Researcher: The target is acylphosphatase from Granulicatella: MITRQIRVWGRVQGVGFRFFTQQLAIQLEITGTVQNKMDGSVLAVAQGEPNAVNRFIERVKASTSPYGRVDRYEECSLMDAPLFTKFEII

The starting antibody Fv, numbered sequentially along each chain: VH: EVQLLESGGGVVQPGGSLRLSCAASGFTLSDHVMNWVRQAPGRGLEWVSAIIQDEDDTYYADSVKGRFTISRDNSKNTLYLQMNSLRAEDTAVYYCAKKDFEVGPDGTGQLKGYWGQGTLVTVSS VL: DIVMTQSPLSLPVTPGEPASISCRSSQSLLHLDVLTMLDWYLQKPGQSPQLLIYLASNRASGVPDRFSGSGSGTDFTLKISRVEAEDVGVYYCMQIKQLPPTFGQGTRLEIK

Co-folded model of the target and the binder:
Amino acid sequence: MITRQIRVWGRVQGVGFRFFTQQLAIQLEITGTVQNKMDGSVLAVAQGEPNAVNRFIERVKASTSPYGRVDRYEECSLMDAPLFTKFEII
Amino acid sequence: EVQLLESGGGVVQPGGSLRLSCAASGFTLSDHVMNWVRQAPGRGLEWVSAIIQDEDDTYYADSVKGRFTISRDNSKNTLYLQMNSLRAEDTAVYYCAKKDFEVGPDGTGQLKGYWGQGTLVTVSS
Amino acid sequence: DIVMTQSPLSLPVTPGEPASISCRSSQSLLHLDVLTMLDWYLQKPGQSPQLLIYLASNRASGVPDRFSGSGSGTDFTLKISRVEAEDVGVYYCMQIKQLPPTFGQGTRLEIK
């Protein structure tokens, strides 16, 4: 079980990005969070089986919303993440 | 409470113009994708136009491209559809609509659709 | 544009009997290899459309469990296990995979 973080910029707010990201997480059995940030970015934290987390991260880079567009991203591993029991929009 | 209220419909000659308005309340209009959808009498639904952020992110059905312009006035929280060069086939009830992603108490997101009551546009000679 | 084709266009049913409505897309509605980008709407007589099913199989809030959606790729089905009088109206499928979103032509469900 691993935890990774990805932050995306672009047309990522107001397009249902958080909702589609949560639906993706449910299908891939990922726990964690997704939130809008004040700079217009979306921040996702994904915890789960390593292959599933990596699939989740790659799909987020391709925009989870069909109306969205990811222009750039930053990602990292989280070493001290808490245990997540569900995938929440916060 | 989210509400959408269309106005500006009426009877107009072919080649004429109308501007439809959709007054929004209960949310900030600029934070959402907004749509116009129309329905000719006795016919099905046809998507017409959407605005995502501003005039640079506008989209149109081929049937109205070049004749219709979607816009919004954020100070009035109002969506517009400027319709020029109207044709008989543009006769329809016009709805403004949005989909919203609401977060429940447990962090679960929901897809919810909101539609106005519609405004009738009749293009008749 | 993605063309959405519904069948049948008219569906007379006897109350209490099942009903099935098909929708086909001109290209796959699968997004990110996992999400099926299809919604179903019901427009009851004299009303604005209402969301019934989203992402092919999820019931919207307040939709009875006699409604179910299924399918993937290009072929989709809405089923009503036991039709009730209040289910009368026109059913539309709608793809949301790409802009412009597009509707099927509608299926009129009527009590016979």
């Amino acid at each position: 079980m691993i935890t990774r973080q990805i932050r995306v910029w672009g047309r990522v707010q107001g397009v249902g990005f958080r909702f589609f990201t949560q639906q993706l997480a449910i299908q891939l059995e990922i726990t964690g969070t997704v939130q809008n940030k004040m700079d217009g970015s979306v921040l996702a934290v994904a915890q789960g089986e390593p292959n599933a987390v990596n699939r989740f991260i790659e799909r987020v880079k391709a925009s989870t919303s069909p109306y969205g567009r990811v222009d750039r991203y930053e990602e990292c591993s989280l070493m001290d993440a808490p245990l997540f029991t569900k995938f929440e929009i916060i | 409470e989210v509400q959408l209220l269309e106005s500006g419909g009426g009877v107009v000659q072919p080649g004429g113009s109308l501007r439809l308005s959709c007054a929004a309340s209960g949310f900030t209009l600029s934070d959402h994708v907004m749509n116009w959808v129309r329905q000719a009498p006795g016919r099905g639904l046809e998507w017409v136009s959407a605005i995502i952020q501003d005039e640079d992110d506008t989209y149109y059905a081929d049937s109205v491209k070049g004749r219709f312009t979607i816009s919004r006035d954020n100070s009035k929280n109002t969506l517009y559809l400027q319709m020029n060069s109207l044709r008989a086939e543009d006769t329809a009830v016009y709805y403004c609509a949005k989909k919203d992603f609401e977060v429940g108490p447990d962090g679960t997101g929901q897809l919810k659709g909101y539609w106005g009551q519609g405004t009738l546009v009749t293009v008749s000679s | 544009d993605i063309v959405m084709t519904q069948s049948p266009l008219s569906l007379p049913v006897t109350p209490g009997e099942p009903a099935s409505i098909s929708c086909r897309s001109s290209q796959s509605l699968l997004h990110l290899d996992v999400l099926t980008m299809l919604d179903w709407y019901l427009q009851k007589p004299g009303q604005s459309p209402q969301l019934l099913i989203y992402l092919a199989s999820n019931r919207a809030s307040g939709v009875p469990d006699r409604f179910s959606g299924s399918g993937s790729g290009t072929d989709f089905t809405l089923k009503i296990s036991r039709v009730e009088a209040e289910d009368v109206g026109v059913y539309y499928c709608m793809q949301i995979k790409q802009l412009p979103p597009t509707f099927g032509q509608g299926t009129r469900l009527e009590i016979k």

Modeller: Every structure and outcome here is a prediction, with no measurement behind it.

Researcher: What does VL L32G do? This CDR-L1 leucine rests against target R59 and T64, and its backbone hydrogen-bonds to R59.

Modeller: Predicted binding is unchanged, so the parent stays. Glycine only grazes R59, but VL V34 and L35 gain contacts with the target's helical face, which may compensate.

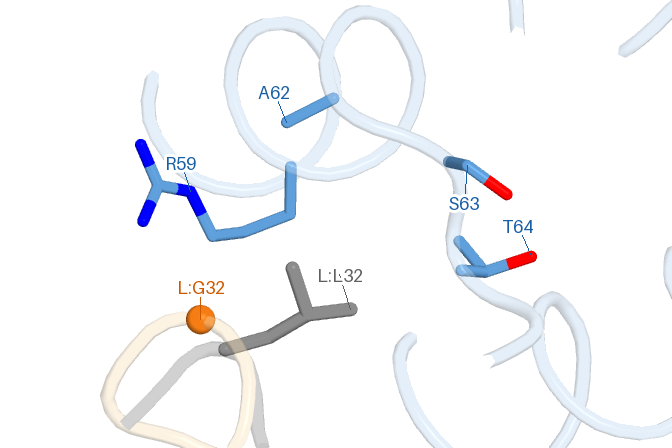
VL L32G near target R59 and T64, with the old side chain gray, the new orange and target residues blue. Throughout, dashed lines are the polar contacts of just the one model drawn; the discussion ignores those that don't recur across predictions.

Researcher: And VH Q110E+VL L99Y? The CDR-H3 glutamine has no steady contact, while the CDR-L3 leucine lies against target Y67.

Modeller: Computed binding goes up, and this candidate becomes the parent. VH E110 only brushes target F19, as VL Y99 does Y67. VH F101 gains target V15 and VL V34 gains Q27, so the benefit may be indirect.

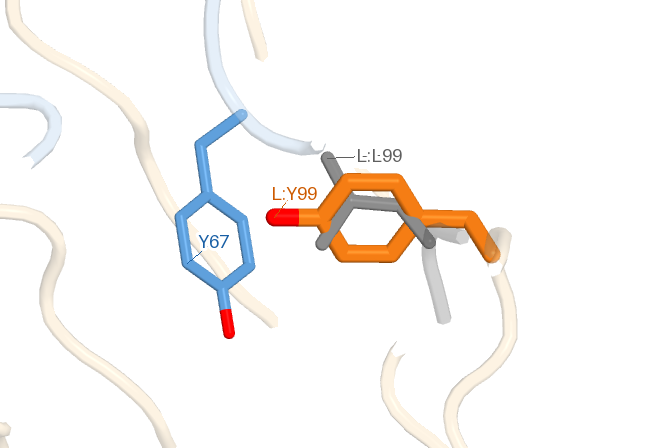
VL L99Y beside target Y67.

Researcher: What about VL I96T, in CDR-L3, where isoleucine skims target P66 and Y67?

Modeller: The predicted effect is neutral, and we keep the parent. Threonine skims the same residues, suggesting that this marginal contact tolerates a smaller, more polar side chain.

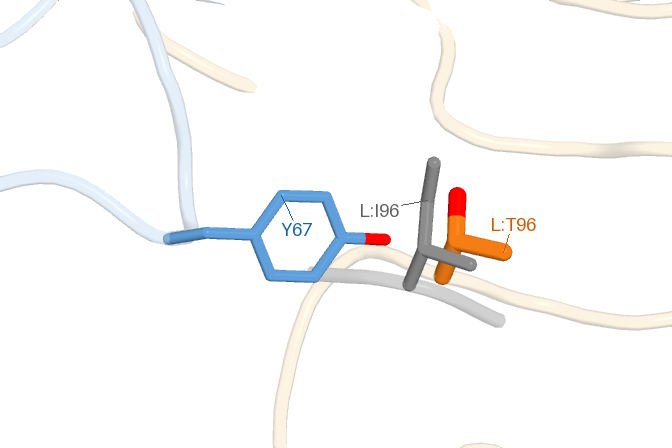
VL I96T beside target Y67.

Researcher: Consider VH F101Y+G109R in CDR-H3. The phenylalanine nestles against target V15, G16, F19 and F20; the glycine's backbone hydrogen-bonds to Q22.

Modeller: Predicted binding is far weaker, and both are dropped. No reliable binding arrangement emerges. A hydroxyl might be unwelcome in that nonpolar patch, or arginine might crowd a close backbone approach.

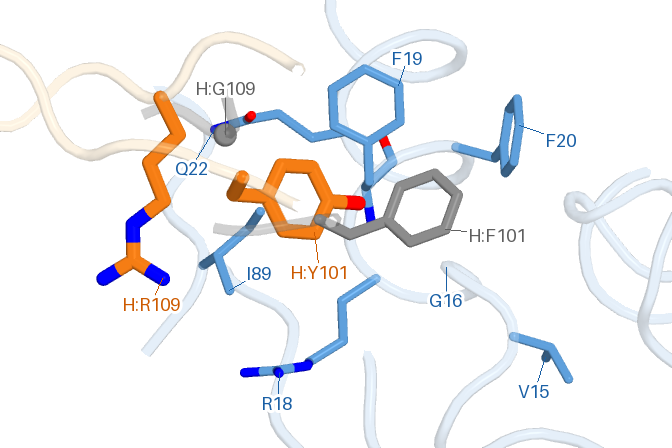
VH F101Y+G109R laid onto the parent's pose, near target V15, F19, F20 and Q22.

Researcher: How does VL Y99T fare, given tyrosine's light touch on target Y67?

Modeller: Computed binding holds level, and tyrosine stays. Threonine makes no steady contact, so the ring apparently contributes little in this parent.

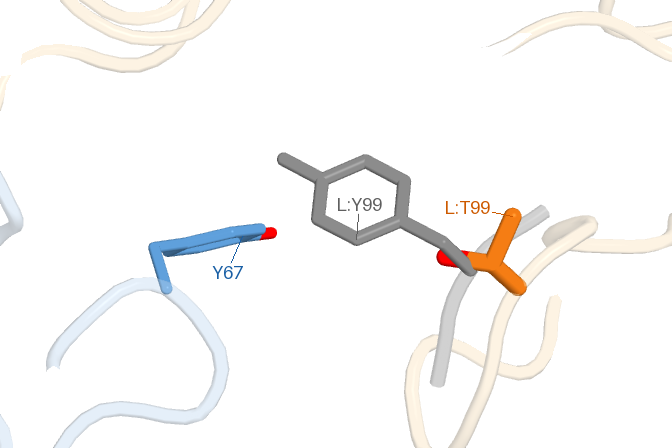
VL Y99T beside target Y67.

Researcher: And VH V103P? That CDR-H3 valine leans on I89, in a target strand.

Modeller: Predicted binding is improved, making this the parent. Proline keeps the I89 contact, and no new one explains the gain. Its ring restricts the backbone, which may hold the loop in a suitable shape.

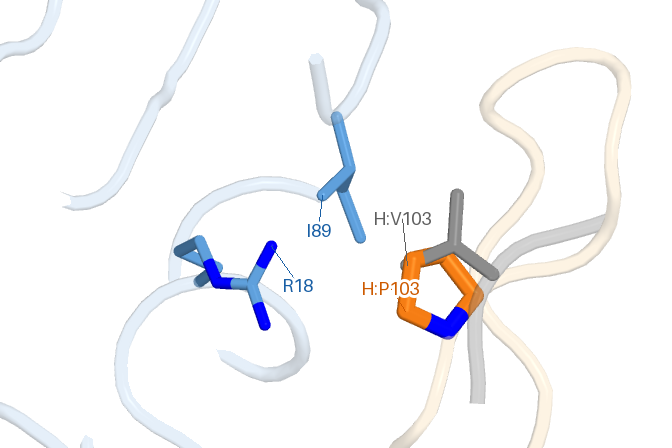
VH V103P near target R18 and I89.

Researcher: What happens with VH I52F, in CDR-H2, where isoleucine contacts target R11 and Y67?

Modeller: Predicted binding is about the same, so isoleucine remains. Phenylalanine also reaches target V15, and VH K99 gains a hydrogen bond to Y67. However, VH V33 loses Y67 and VH Q53 loses its bond to the target's Q13 backbone, so the effects probably cancel.

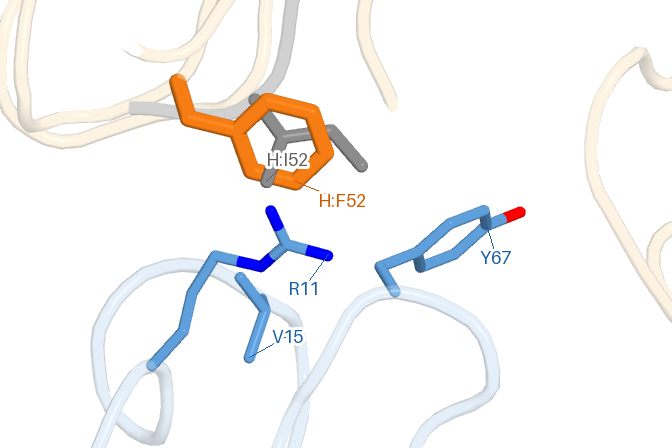
VH I52F among target R11, V15 and Y67.

Researcher: Take VH I52Q+VL L32W. The isoleucine meets target R11 and Y67; the leucine meets R59 and T64.

Modeller: Computed binding goes down sharply, leaving the parent in place. The complex cannot be modelled with confidence. Glutamine may be too polar for its site, or tryptophan too bulky for its own.

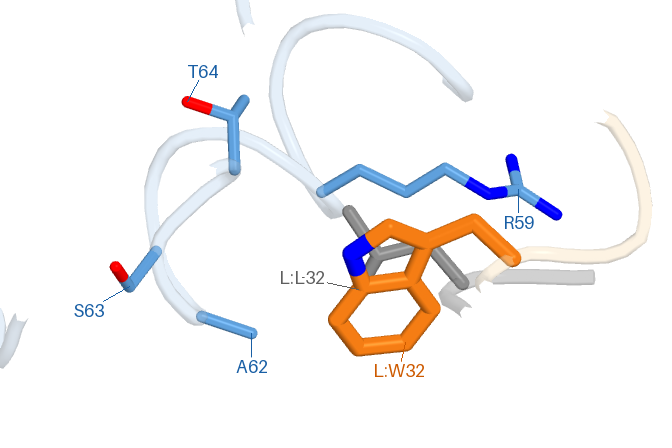
VL L32W near target R59, S63 and T64.

Researcher: What of VH D57E+F101T? The CDR-H2 aspartate forms a salt bridge with target R11, and the phenylalanine touches G16, F19 and F20.

Modeller: The predicted effect is strongly negative, and neither is kept. With the binding arrangement uncertain, I can only suggest that threonine underfills the aromatic patch, or that the longer glutamate misplaces the charge.

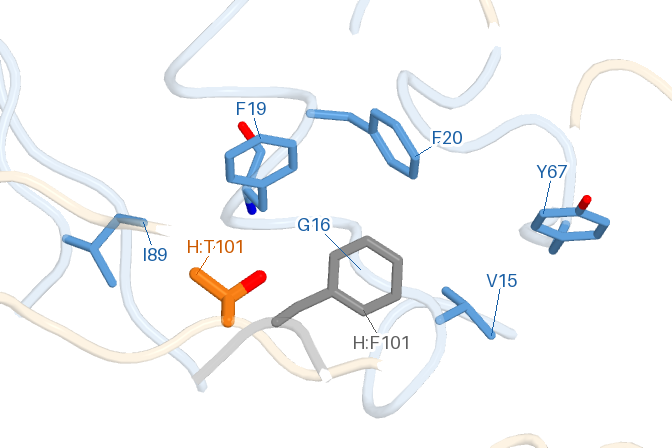
VH F101T near target V15, G16, F19 and F20.

Researcher: And VL M37L+Y99F? The CDR-L1 methionine touches target F20 and P66, while the tyrosine grazes Y67.

Modeller: Predicted binding is stronger, and both carry forward. VL L37 keeps P66 but loses F20, and VL F99 settles against Y67. Closer ring contact or a less flexible side chain at VL 37 could be responsible.

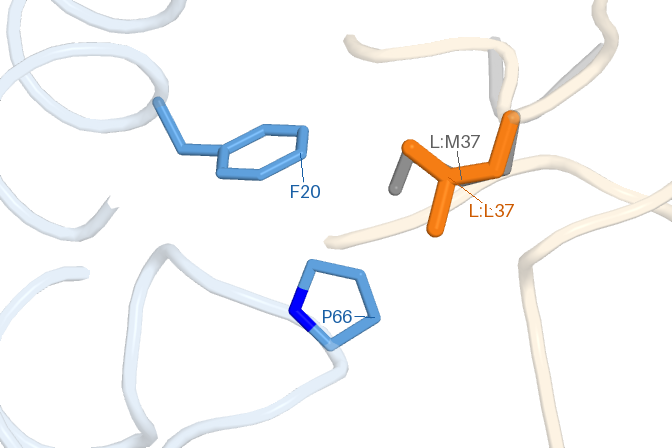
VL M37L near target F20 and P66.

Researcher: How about VH I52S+E110M? Isoleucine lies along target R11, and glutamate just reaches F19.

Modeller: Predicted binding is greatly reduced, so the parent stands. No dependable placement is found. As with glutamine, a polar residue at VH 52 accompanies a large loss, hinting at a need for hydrophobic bulk, though neither change comes alone.

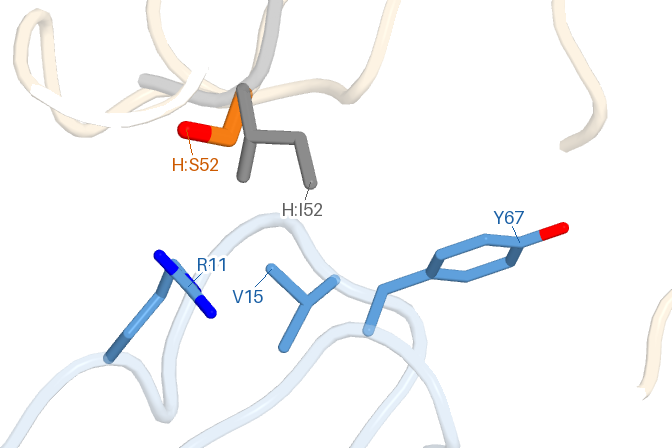
VH I52S near target R11, V15 and Y67.

Researcher: What does VL L55R do? This CDR-L2 leucine sits against F19 and Q23 on a target helix.

Modeller: Computed binding goes down steeply, and leucine stays. Arginine touches Q23 and hydrogen-bonds to it, but loses F19. The bond probably cannot repay losing nonpolar contact and bringing a charge into this surface.

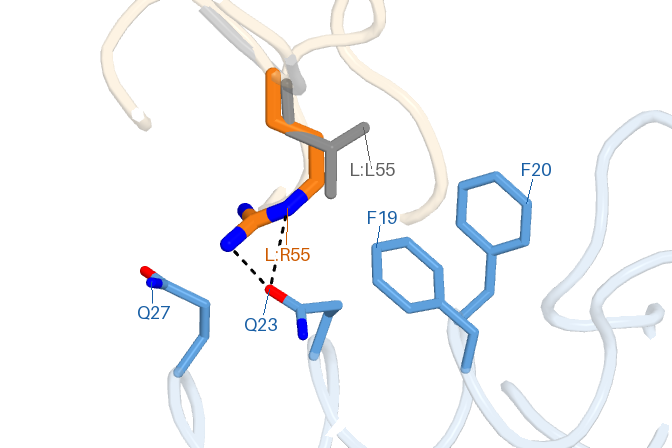
VL L55R near target F19, F20, Q23 and Q27.

Researcher: Consider VH K99Y+L111M in CDR-H3. Lysine brushes target Y67, and leucine rests on F19.

Modeller: The predicted effect is positive, giving a new parent. Tyrosine still only brushes Y67 and methionine still meets F19, so the contacts don't explain it. Removing a charge near the interface, or fitting a flexible side chain around F19, might help.

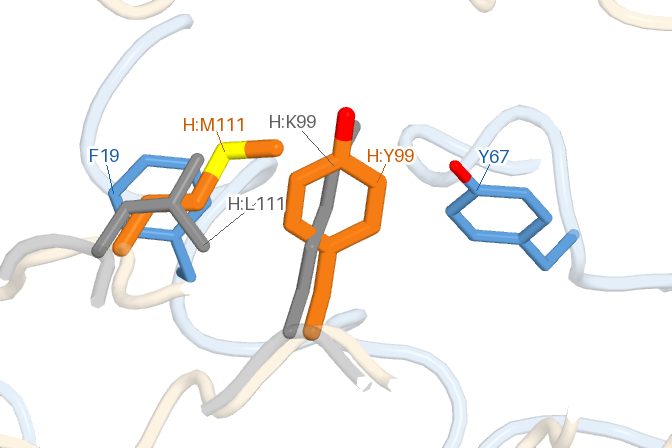
VH K99Y+L111M near target Y67 and F19.

Researcher: And VL L35A+F99L? The CDR-L1 leucine contacts target Q23, and the phenylalanine contacts Y67.

Modeller: Predicted binding is much weaker; we retain the parent. Alanine touches F20 instead, while VL L99 keeps Y67. VL L32 loses its backbone bond to target R59, and VH F101 loses V15. Shrinking these side chains may shift the fit across both chains.

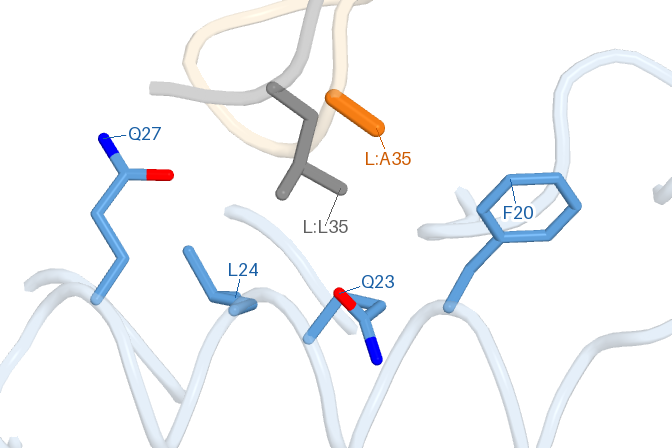
VL L35A near target F20, Q23, L24 and Q27.

Researcher: What about VH E110N+VL Y54H? The glutamate skims target F19, and the framework tyrosine lies against it.

Modeller: Predicted binding is severely reduced, and both are discarded. Histidine still meets F19, but asparagine has no steady contact, and VH M111 loses F19. The smaller, more polar ring or the lost glutamate may unsettle the cluster around that residue.

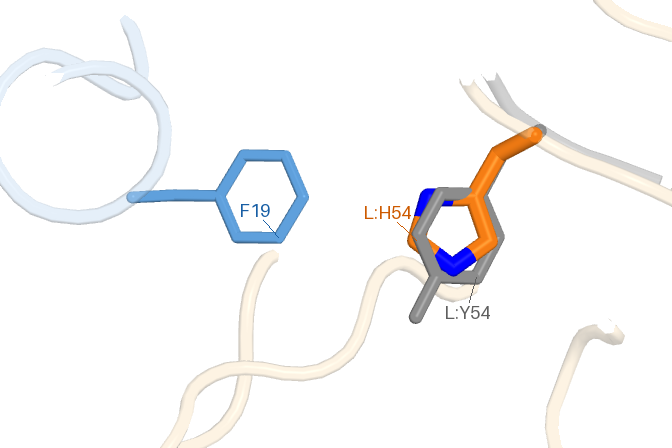
VL Y54H beside target F19.

Researcher: How does VL H31Y+F99Y fare? The CDR-L1 histidine hydrogen-bonds to the target's T64 backbone, and the phenylalanine meets Y67.

Modeller: Computed binding goes down, so the parent stays. VL Y31 bonds to the backbone of target S63 and S65 and touches T64 through P66. VL Y99 keeps Y67, but VH I52 loses it. The extra contacts may come at the cost of a poorer fit elsewhere.

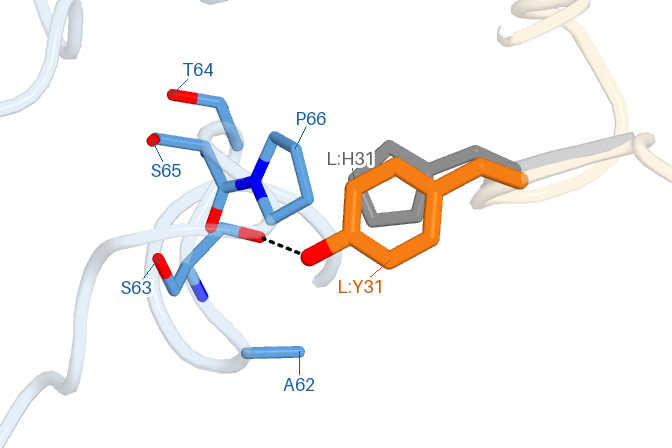
VL H31Y along target S63, T64, S65 and P66.

Researcher: And VH F101I+P103S? The phenylalanine covers target V15, G16, F19 and F20, and the proline touches I89.

Modeller: The predicted effect is heavily negative, and neither is kept. Isoleucine reaches F19 and I89 but gives up the rest. Serine has no steady contact, and VH G107 loses its backbone bond to target Q22. CDR-H3 plausibly loses both its anchor and its shape.

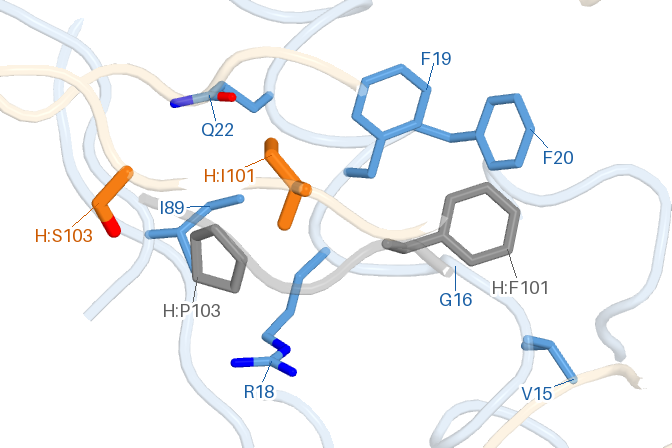
VH F101I+P103S near target V15, F19, F20 and I89.

Researcher: Which design is best overall?

Modeller: The one carrying VH K99Y+V103P+Q110E+L111M and VL M37L+L99F. Its predicted binding is far stronger than at the start, with a confidently modelled interface: VH: EVQLLESGGGVVQPGGSLRLSCAASGFTLSDHVMNWVRQAPGRGLEWVSAIIQDEDDTYYADSVKGRFTISRDNSKNTLYLQMNSLRAEDTAVYYCAKYDFEPGPDGTGEMKGYWGQGTLVTVSS VL: DIVMTQSPLSLPVTPGEPASISCRSSQSLLHLDVLTLLDWYLQKPGQSPQLLIYLASNRASGVPDRFSGSGSGTDFTLKISRVEAEDVGVYYCMQIKQFPPTFGQGTRLEIK

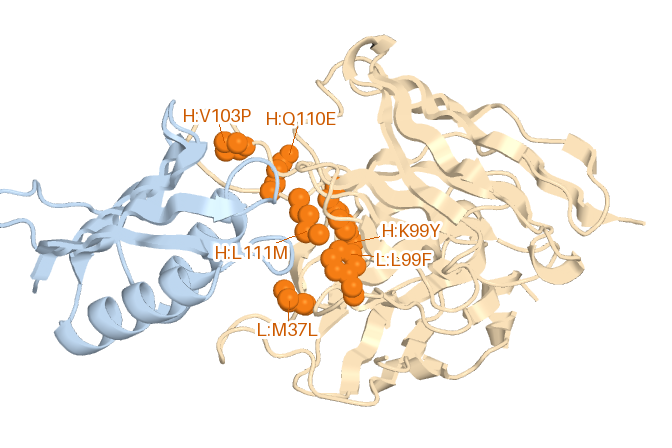
The whole final complex, with the target pale blue, the binder pale orange and side chains differing from the start as orange spheres.

Researcher: What does this target want from a binder?

Modeller: The predictions favor hydrophobic cover around target F19 and F20, supplied by VH F101 and M111 and by VL Y54, L55 and L37. They favor proline at VH 103 against target I89, while the backbones of VH G107 and G109 bond to Q22. Around target Y67, they favor isoleucine or phenylalanine at VH 52, and the best design has phenylalanine at VL 99. At the edges, VH D57 and VL D33 pair with target R11 and R59, while VL H31 bonds to the T64 backbone and VL L35 meets Q23.

They argue most directly against arginine at VL 55. Replacing VH F101, making VH 52 polar, or shrinking VL L35 or Y54 also looks risky, though that evidence comes from paired changes. Preserving the nonpolar fit appears to matter more than adding hydrogen bonds.